A single tyrosine on a short helix stands out at our site, with a proline-bearing helix nearby and a stretch of β-sheet alongside. The target is the flagellar biosynthesis protein FlhA of Roseburia intestinalis, and the binder is a three-helix miniprotein of 64 residues.

Target sequence: MTEYVRQSLKKAISSKYFPANETTSVITLDPKVEQEIMASVKQTEQGAYLTLDPETTKAIMNSVQNEVTKLENMGKTPIVITSPIVRMYFKKLTEDYFKDLIVVSYNEIESNVELQSVGIISRDGDK

Starting binder: PSVEETARAILINEDEFVVQFRKNRPAVKQYLKLLLEHYVKNGEEKRKQALELIVKRLEELANQ

Here is the predicted structure of the unmutated complex.
């Protein structure tokens, strides 16, 4: 049942954001940023929250802004690909500031979809 | 930093990559390809080499 729901969501997400006849430009999340997010997660009975310090949060959000601006200047929808375990936390981190940002995990995308990376969200602006 | 040190930093989420690689190898390969394309495009040779080691490591673990 859970797998059936995941397959239905995967198909819906792929058809909406990743047309089969096009290469879709996306942004990826630096694995080190993913680690920092997961290390900051605290579980409670009311759910999970992030304990990222303000400096780290600001650096990540500045990097998100830079990559979003790049895609918007190309006339493209800003889409970030993350690992499955990070997706909801990254969405929570960014949703209030980047309401149009699409955040998907790599297991939600059909394997036949053509993707191209236009940038990476990183803390240090790595080249 | 060495290629091995760079690979270690990228592999901090190794358990998740192994789980997903066993369940959905094409998805993990597509994601790692996206990271690889970024590193190649920006001349990040050590990260490129580190990612190639990660792919090899994942394939070894998946064949056990």
């Amino acid at each position: 049942m859970t797998e059936y729901v995941r397959q239905s969501l995967k198909k819906a997400i792929s058809s909406k954001y990743f047309p089969a006849n096009e290469t879709t430009s996306v942004i990826t999340l630096d694995p080190k940023v993913e680690q920092e997010i997961m290390a900051s997660v605290k579980q409670t009975e009311q759910g999970a929250y992030l304990t990222l310090d303000p400096e780290t949060t600001k650096a990540i959000m500045n990097s998100v802004q830079n990559e979003v601006t790049k895609l918007e200047n190309m006339g493209k929808t800003p889409i970030v690909i993350t690992s499955p375990i990070v997706r909801m936390y990254f969405k929570k981190l960014t949703e209030d500031y980047f309401k149009d940002l699409i955040v998907v995990s790599y297991n939600e995308i059909e394997s036949n979809v053509e993707l191209q990376s236009v940038g990476i969200i990183s803390r240090d602006g790595d080249k | 930093p060495s290629v091995e040190e760079t690979a270690r930093a990228i592999l901090i989420n190794e358990d998740e990559f192994v789980v997903q690689f066993r369940k959905n190898r094409p998805a993990v390969k597509q994601y790692l390809k996206l990271l690889l394309e970024h590193y190649v495009k920006n001349g990040e040779e050590k990260r490129k080499q580190a990612l190639e080691l990660i792919v090899k490591r994942l394939e070894e673990l998946a064949n056990q």

All structures here are computed, as is each rise or fall in binding, and no experiment has checked them.

That tyrosine is the target's Tyr106. Initially the binder surrounds it with Phe17, Gln20, Ala27, Val28 and Tyr31, while its Leu34 and His38 lie on the sheet. Each round modifies the current lead, the best design so far.

## Round 1

With p.Phe17Asn/p.Gln20Tyr/p.Asn42Tyr/p.Glu44Gln, the predicted effect is strongly negative. No reliable pose emerges. Phe17 and Gln20 had both rested against the target's Tyr106, so disturbing that cluster is a plausible cause, though four simultaneous substitutions leave it uncertain.

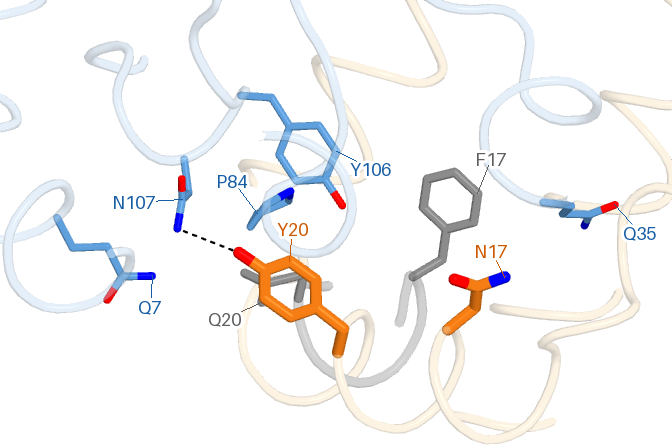
Here p.Gln20Tyr/p.Phe17Asn appear near target Pro84, Tyr106 and Asn107, with old side chains gray, new ones orange and target residues blue. Dashes in these pictures mark polar contacts in a single prediction; the discussion ignores those that don't recur across predictions.

## Round 2

For p.Lys33Leu/p.Leu34Ile, the modelled interaction gets weaker, and the binder cannot be placed with confidence. Lys33 had only grazed the target, whereas Leu34 spanned its Val26, Thr28 and Leu115 through Ser117. Isoleucine branches nearer the backbone and may fit differently, but we cannot separate the two substitutions.

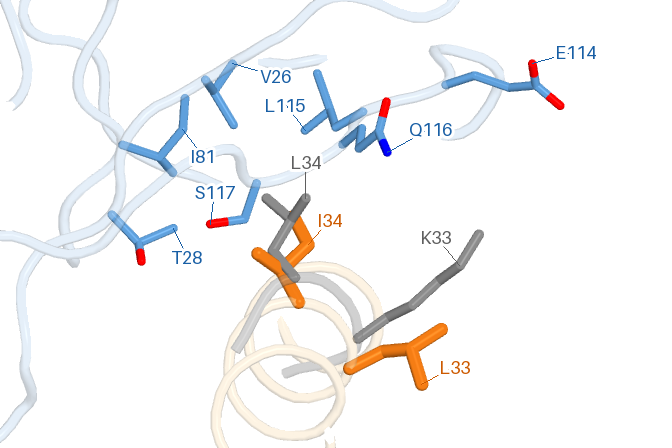
The substitutions p.Leu34Ile/p.Lys33Leu beside target Val26, Thr28, Glu114 and Leu115.

## Round 3

Next, p.Ile12Val/p.Gln20His/p.Leu34Ile/p.Lys41His leaves predicted binding essentially unchanged. Val12 trades the target's Gln35 for Met38, and His20 keeps Pro84 and Tyr106 while adding Asn107. Ile34 covers less sheet than leucine, yet is tolerated in this company. The starting design remains our lead.

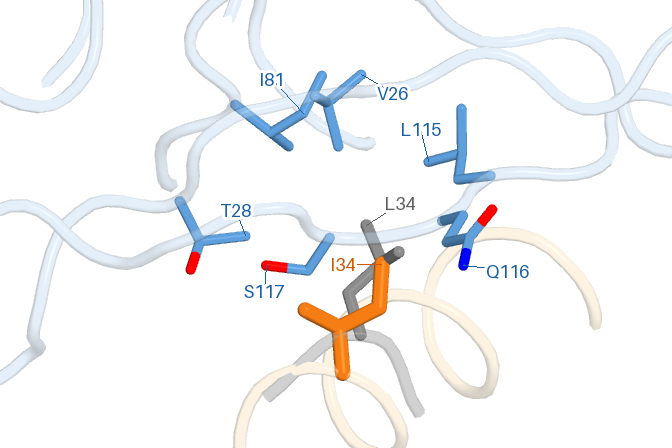
The substitution p.Leu34Ile among target Val26, Thr28, Leu115 and Ser117.

## Round 4

The predicted effect of p.Asn13Leu/p.Glu37Gln is positive, making this the current lead. In helix 1, Asn13 hardly reached the target; leucine settles against its Pro31, Gln35 and Met38. Gln37, like the glutamate, only brushes the sheet. Better hydrophobic packing is the likely explanation, although leucine is not tested alone.

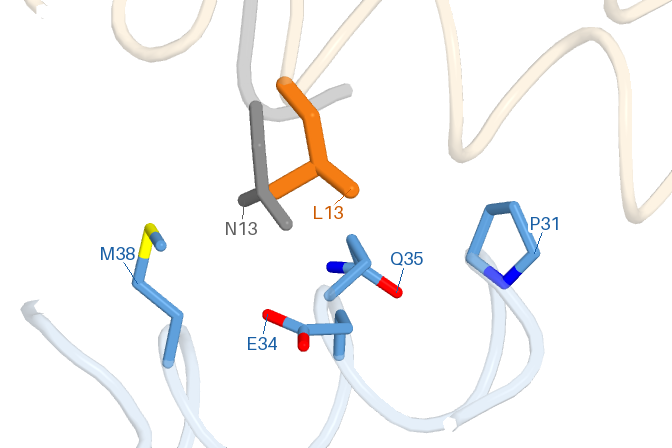
The substitution p.Asn13Leu facing target Pro31, Glu34, Gln35 and Met38.

## Round 5

Introducing p.Leu13His/p.Leu34Met makes the modelled interaction weaker. His13 gives up the target's Pro31, Gln35 and Met38 for Ile85, while Met34 loses Gln116. Either loss could matter, and both leucines stay.

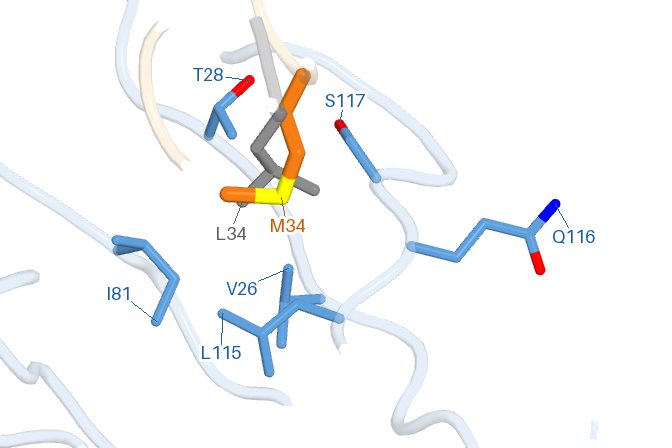
The substitution p.Leu34Met over target Val26, Thr28 and Leu115 through Ser117.

## Round 6

For p.Ala9Glu/p.Lys29Thr/p.Lys33Arg/p.His38Gln, the predicted effect is negative. Arg33 and Gln38 add hydrogen bonds to the target backbone, at Leu115 and Ser117 respectively. However, Glu9 loses alanine's packing against target Pro31, Lys32 and Gln35, and the binder's Leu13 slips off Pro31 and Gln35. Perhaps the new bonds cannot repay that loss.

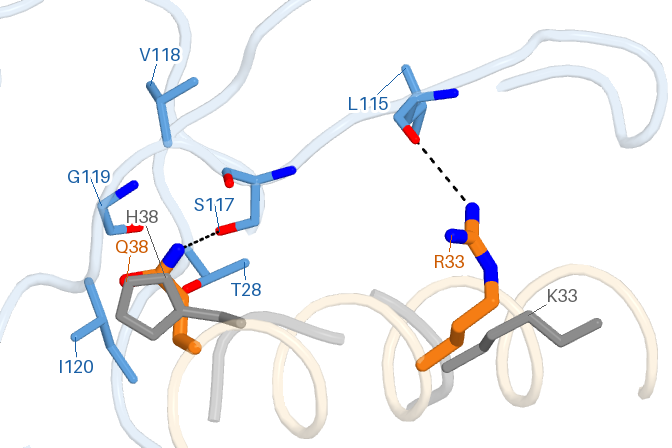
The substitutions p.His38Gln/p.Lys33Arg along target Leu115, Ser117 and Ile120.

## Round 7

With p.Arg47Val alone, the modelled interaction gets much stronger, and we have a new lead. In helix 3, arginine formed a salt bridge with target Asp126; valine makes no lasting contact. Elsewhere, binder Ile12 gains target Pro31 and Lys32, and binder Glu5 and Glu44 no longer sit near target aspartates. The benefit appears indirect, possibly a better seating of the whole bundle.

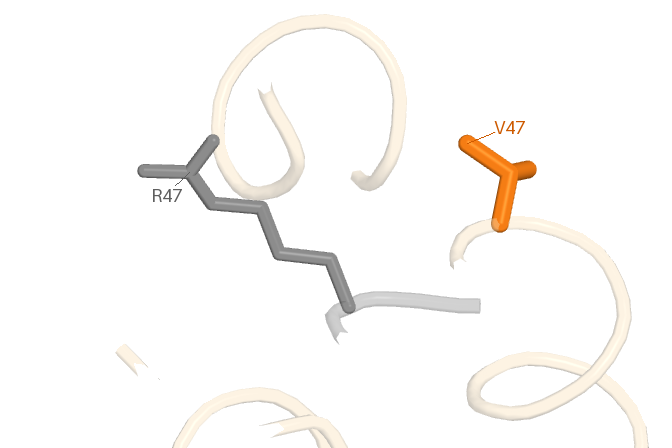
The substitution p.Arg47Val, with the old binder laid onto the new pose and no target residue close enough to draw.

## Round 8

Now p.Gln20Tyr comes by itself, and its predicted effect is strongly negative. Tyrosine retains the target's Pro84 and Tyr106 and adds Ile85, but the binder's Ile12 and Leu35 lose packing. The bulky ring may lever the binder out of position, which would also fit round 1.

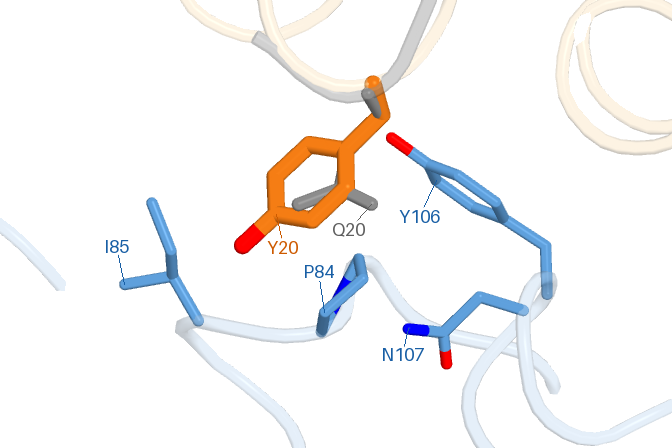
The substitution p.Gln20Tyr beside target Pro84, Ile85 and Tyr106.

## Round 9

Under p.Glu16Ser/p.Arg22Lys/p.Lys29Ile/p.Glu45Gln, the modelled interaction gets stronger, and all four carry forward. Only position 16 steadily touches the target: serine keeps Met38 and releases Ile85. Binder Val28 also regains target Tyr106. Removing a charge from a hydrophobic patch could help, but no substitution is isolated.

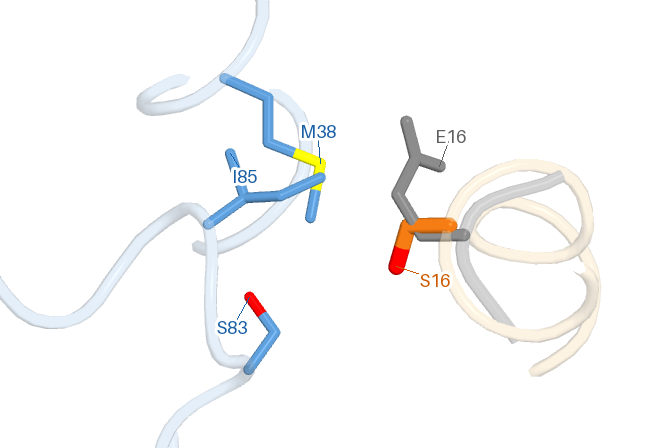
The substitution p.Glu16Ser near target Met38, Ser83 and Ile85.

## Round 10

The predicted effect of p.Phe17Leu/p.Gln20Ile/p.Gln37Thr/p.His38Lys is about neutral. Leu17 and Ile20 preserve contact with target Tyr106. Lys38 adds a salt bridge to target Asp30, while Thr37 loses a hydrogen bond to the backbone of target Ser117. Gains and losses may cancel; the lead stands.

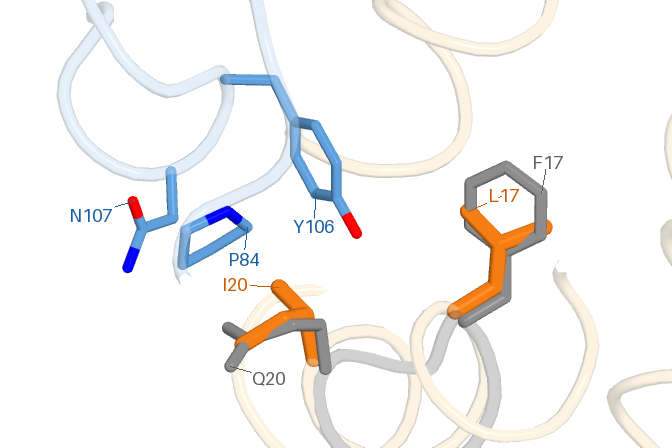
The substitutions p.Gln20Ile/p.Phe17Leu around target Pro84, Tyr106 and Asn107.

## Round 11

With p.Gln30Arg, the modelled interaction holds roughly steady. Glutamine hydrogen-bonded to the backbone of target Val113; arginine also reaches that of Ile109 and Glu110. Both binder leucines, 13 and 34, shed some packing, perhaps offsetting this. We keep glutamine.

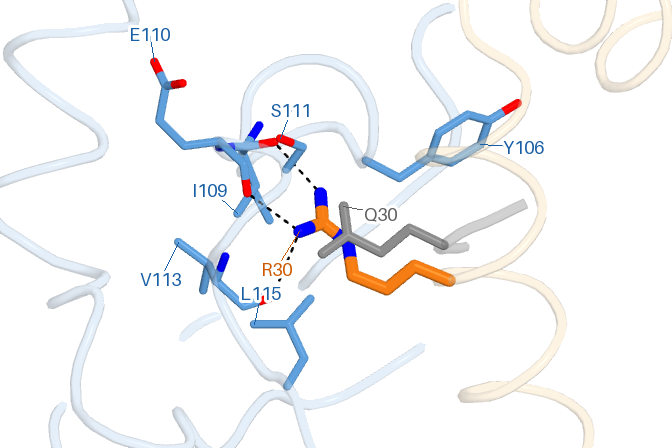
The substitution p.Gln30Arg beside target Ile109, Glu110, Val113 and Leu115.

## Round 12

For p.His38Glu, the predicted effect is sharply negative. Glutamate keeps histidine's contact with target Ile120, adds Gly119 and hydrogen-bonds to Ser117, so the contacts alone do not explain it. Charge might: lysine here reached target Asp30, which would repel an acid.

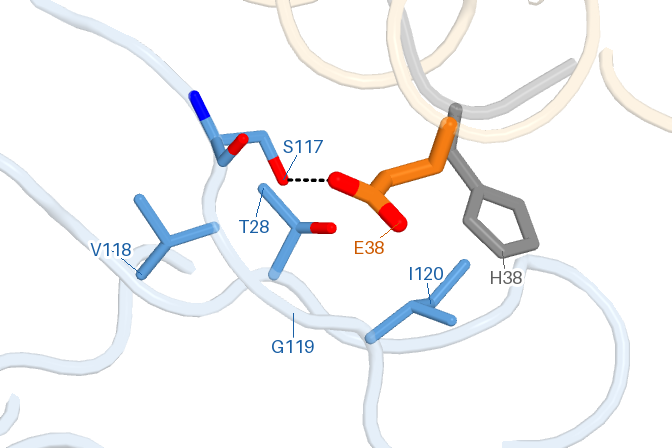
The substitution p.His38Glu against target Ser117, Gly119 and Ile120.

## Round 13

After p.Ala27Tyr, the modelled interaction gets far weaker, with no dependable pose. Alanine's methyl group sat directly against the target's Tyr106, probably leaving too little room for a ring.

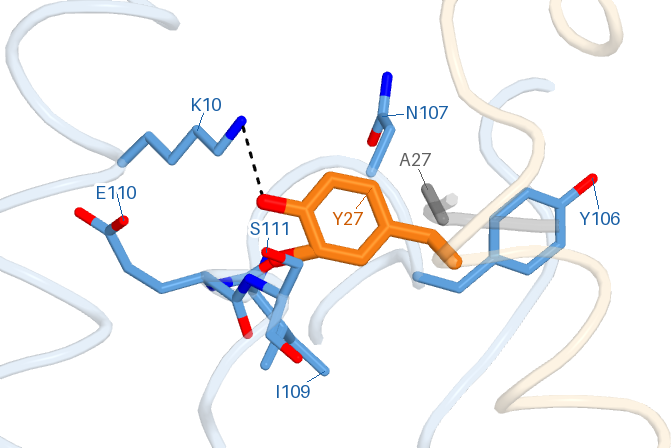
The substitution p.Ala27Tyr near target Tyr106, Asn107 and Ile109.

## Round 14

Combining p.Gln30Arg/p.Val47Arg has a large negative predicted effect. Arg30 repeats its contacts from round 11, where it was neutral, so suspicion falls on Arg47. That arginine finds no steady partner, while binder Ile12 loses target Pro31 and Lys32, reversing a gain from round 7.

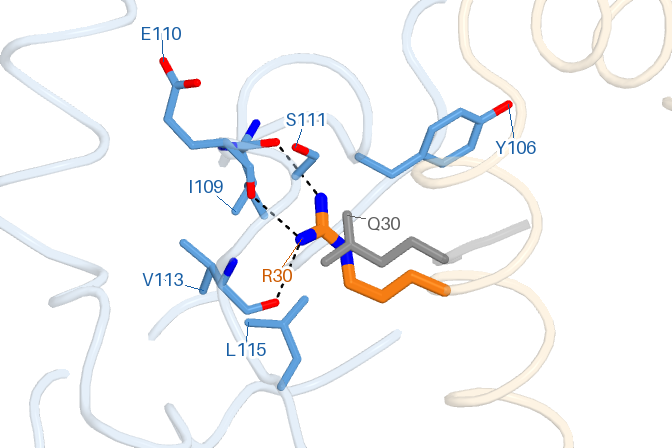
The substitution p.Gln30Arg with target Ile109, Glu110 and Val113.

## Round 15

With p.Ala9Leu/p.Phe17Tyr/p.Tyr31Asn/p.Leu35Ala, the modelled interaction gets much weaker, and placement becomes uncertain. Tyr31 had hydrogen-bonded to target Glu34 and lain against Ile81 and Tyr106; Leu35 had covered target Thr28. Shrinking both could hollow out the interface, though the other substitutions may contribute.

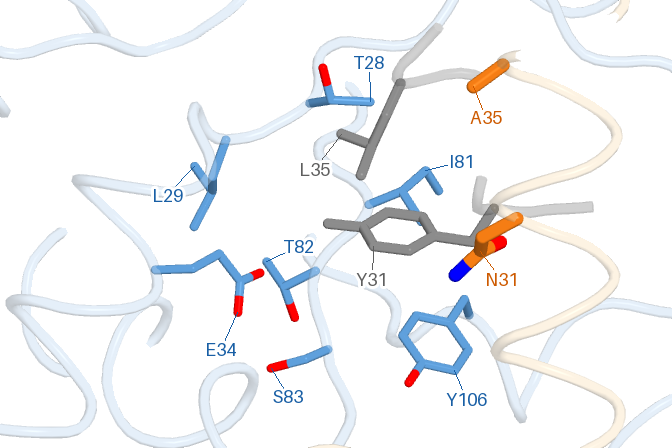
The substitutions p.Tyr31Asn/p.Leu35Ala, laid onto the earlier design's pose near target Thr28, Glu34, Ile81 and Tyr106.

## Round 16

The predicted effect of p.Ser16Leu/p.Val28Leu/p.Leu34Val/p.His38Tyr is heavily negative, again without a trustworthy pose. Side chains grow at positions facing target Met38, Tyr106 and Ile120, while valine shortens the residue spanning the sheet. Crowding or lost packing could each be responsible.

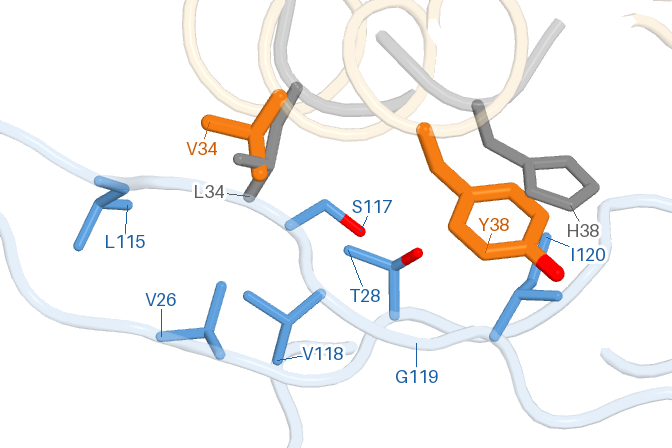
The substitutions p.Leu34Val/p.His38Tyr over target Val26, Thr28, Ser117 and Ile120.

## The resulting design

The best design comes from round 9 and carries p.Asn13Leu/p.Glu16Ser/p.Arg22Lys/p.Lys29Ile/p.Glu37Gln/p.Glu45Gln/p.Arg47Val. Its interface is confidently modelled, and its predicted binding is far stronger than at the start.

Its sequence: PSVEETARAILILEDSFVVQFKKNRPAVIQYLKLLLQHYVKNGEQKVKQALELIVKRLEELANQ

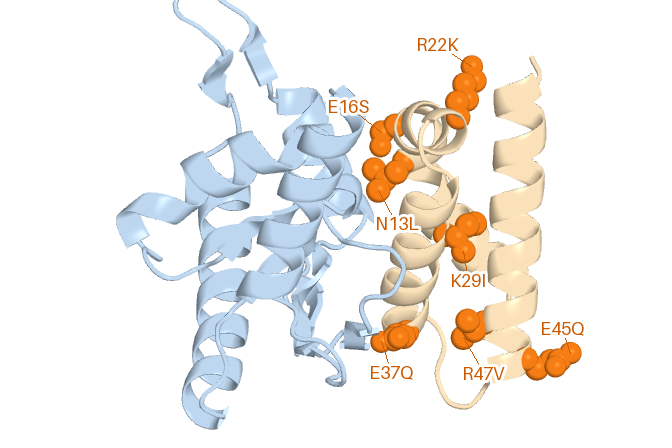
The whole complex, with the target pale blue, the binder pale orange and side chains differing from the start as orange spheres.

## What this target wants

The predictions favor a close fit around target Tyr106: a hydrophobic residue at binder position 17, a medium-sized one at 20, small Ala27, Val28, and Tyr31, which also hydrogen-bonds to target Glu34.

On the target helix running from Pro31 to Met38, they favor the binder's hydrophobic Ile12 and Leu13, with small, uncharged Ser16 alongside. Over the sheet, binder Leu34 and Leu35 supply packing, with histidine, or possibly lysine, at 38. Binder Gln30 and Gln37 hydrogen-bond to the target backbone, and Tyr39 to target Asp30. Several of these preferences rest on grouped substitutions or contacts alone.

The clearest things to avoid in the binder are tyrosine at 20 or 27, glutamate at 38, and arginine at 47, where valine is favored. Extra hydrogen bonds and salt bridges do not reliably improve predicted binding here, particularly when existing packing gives way.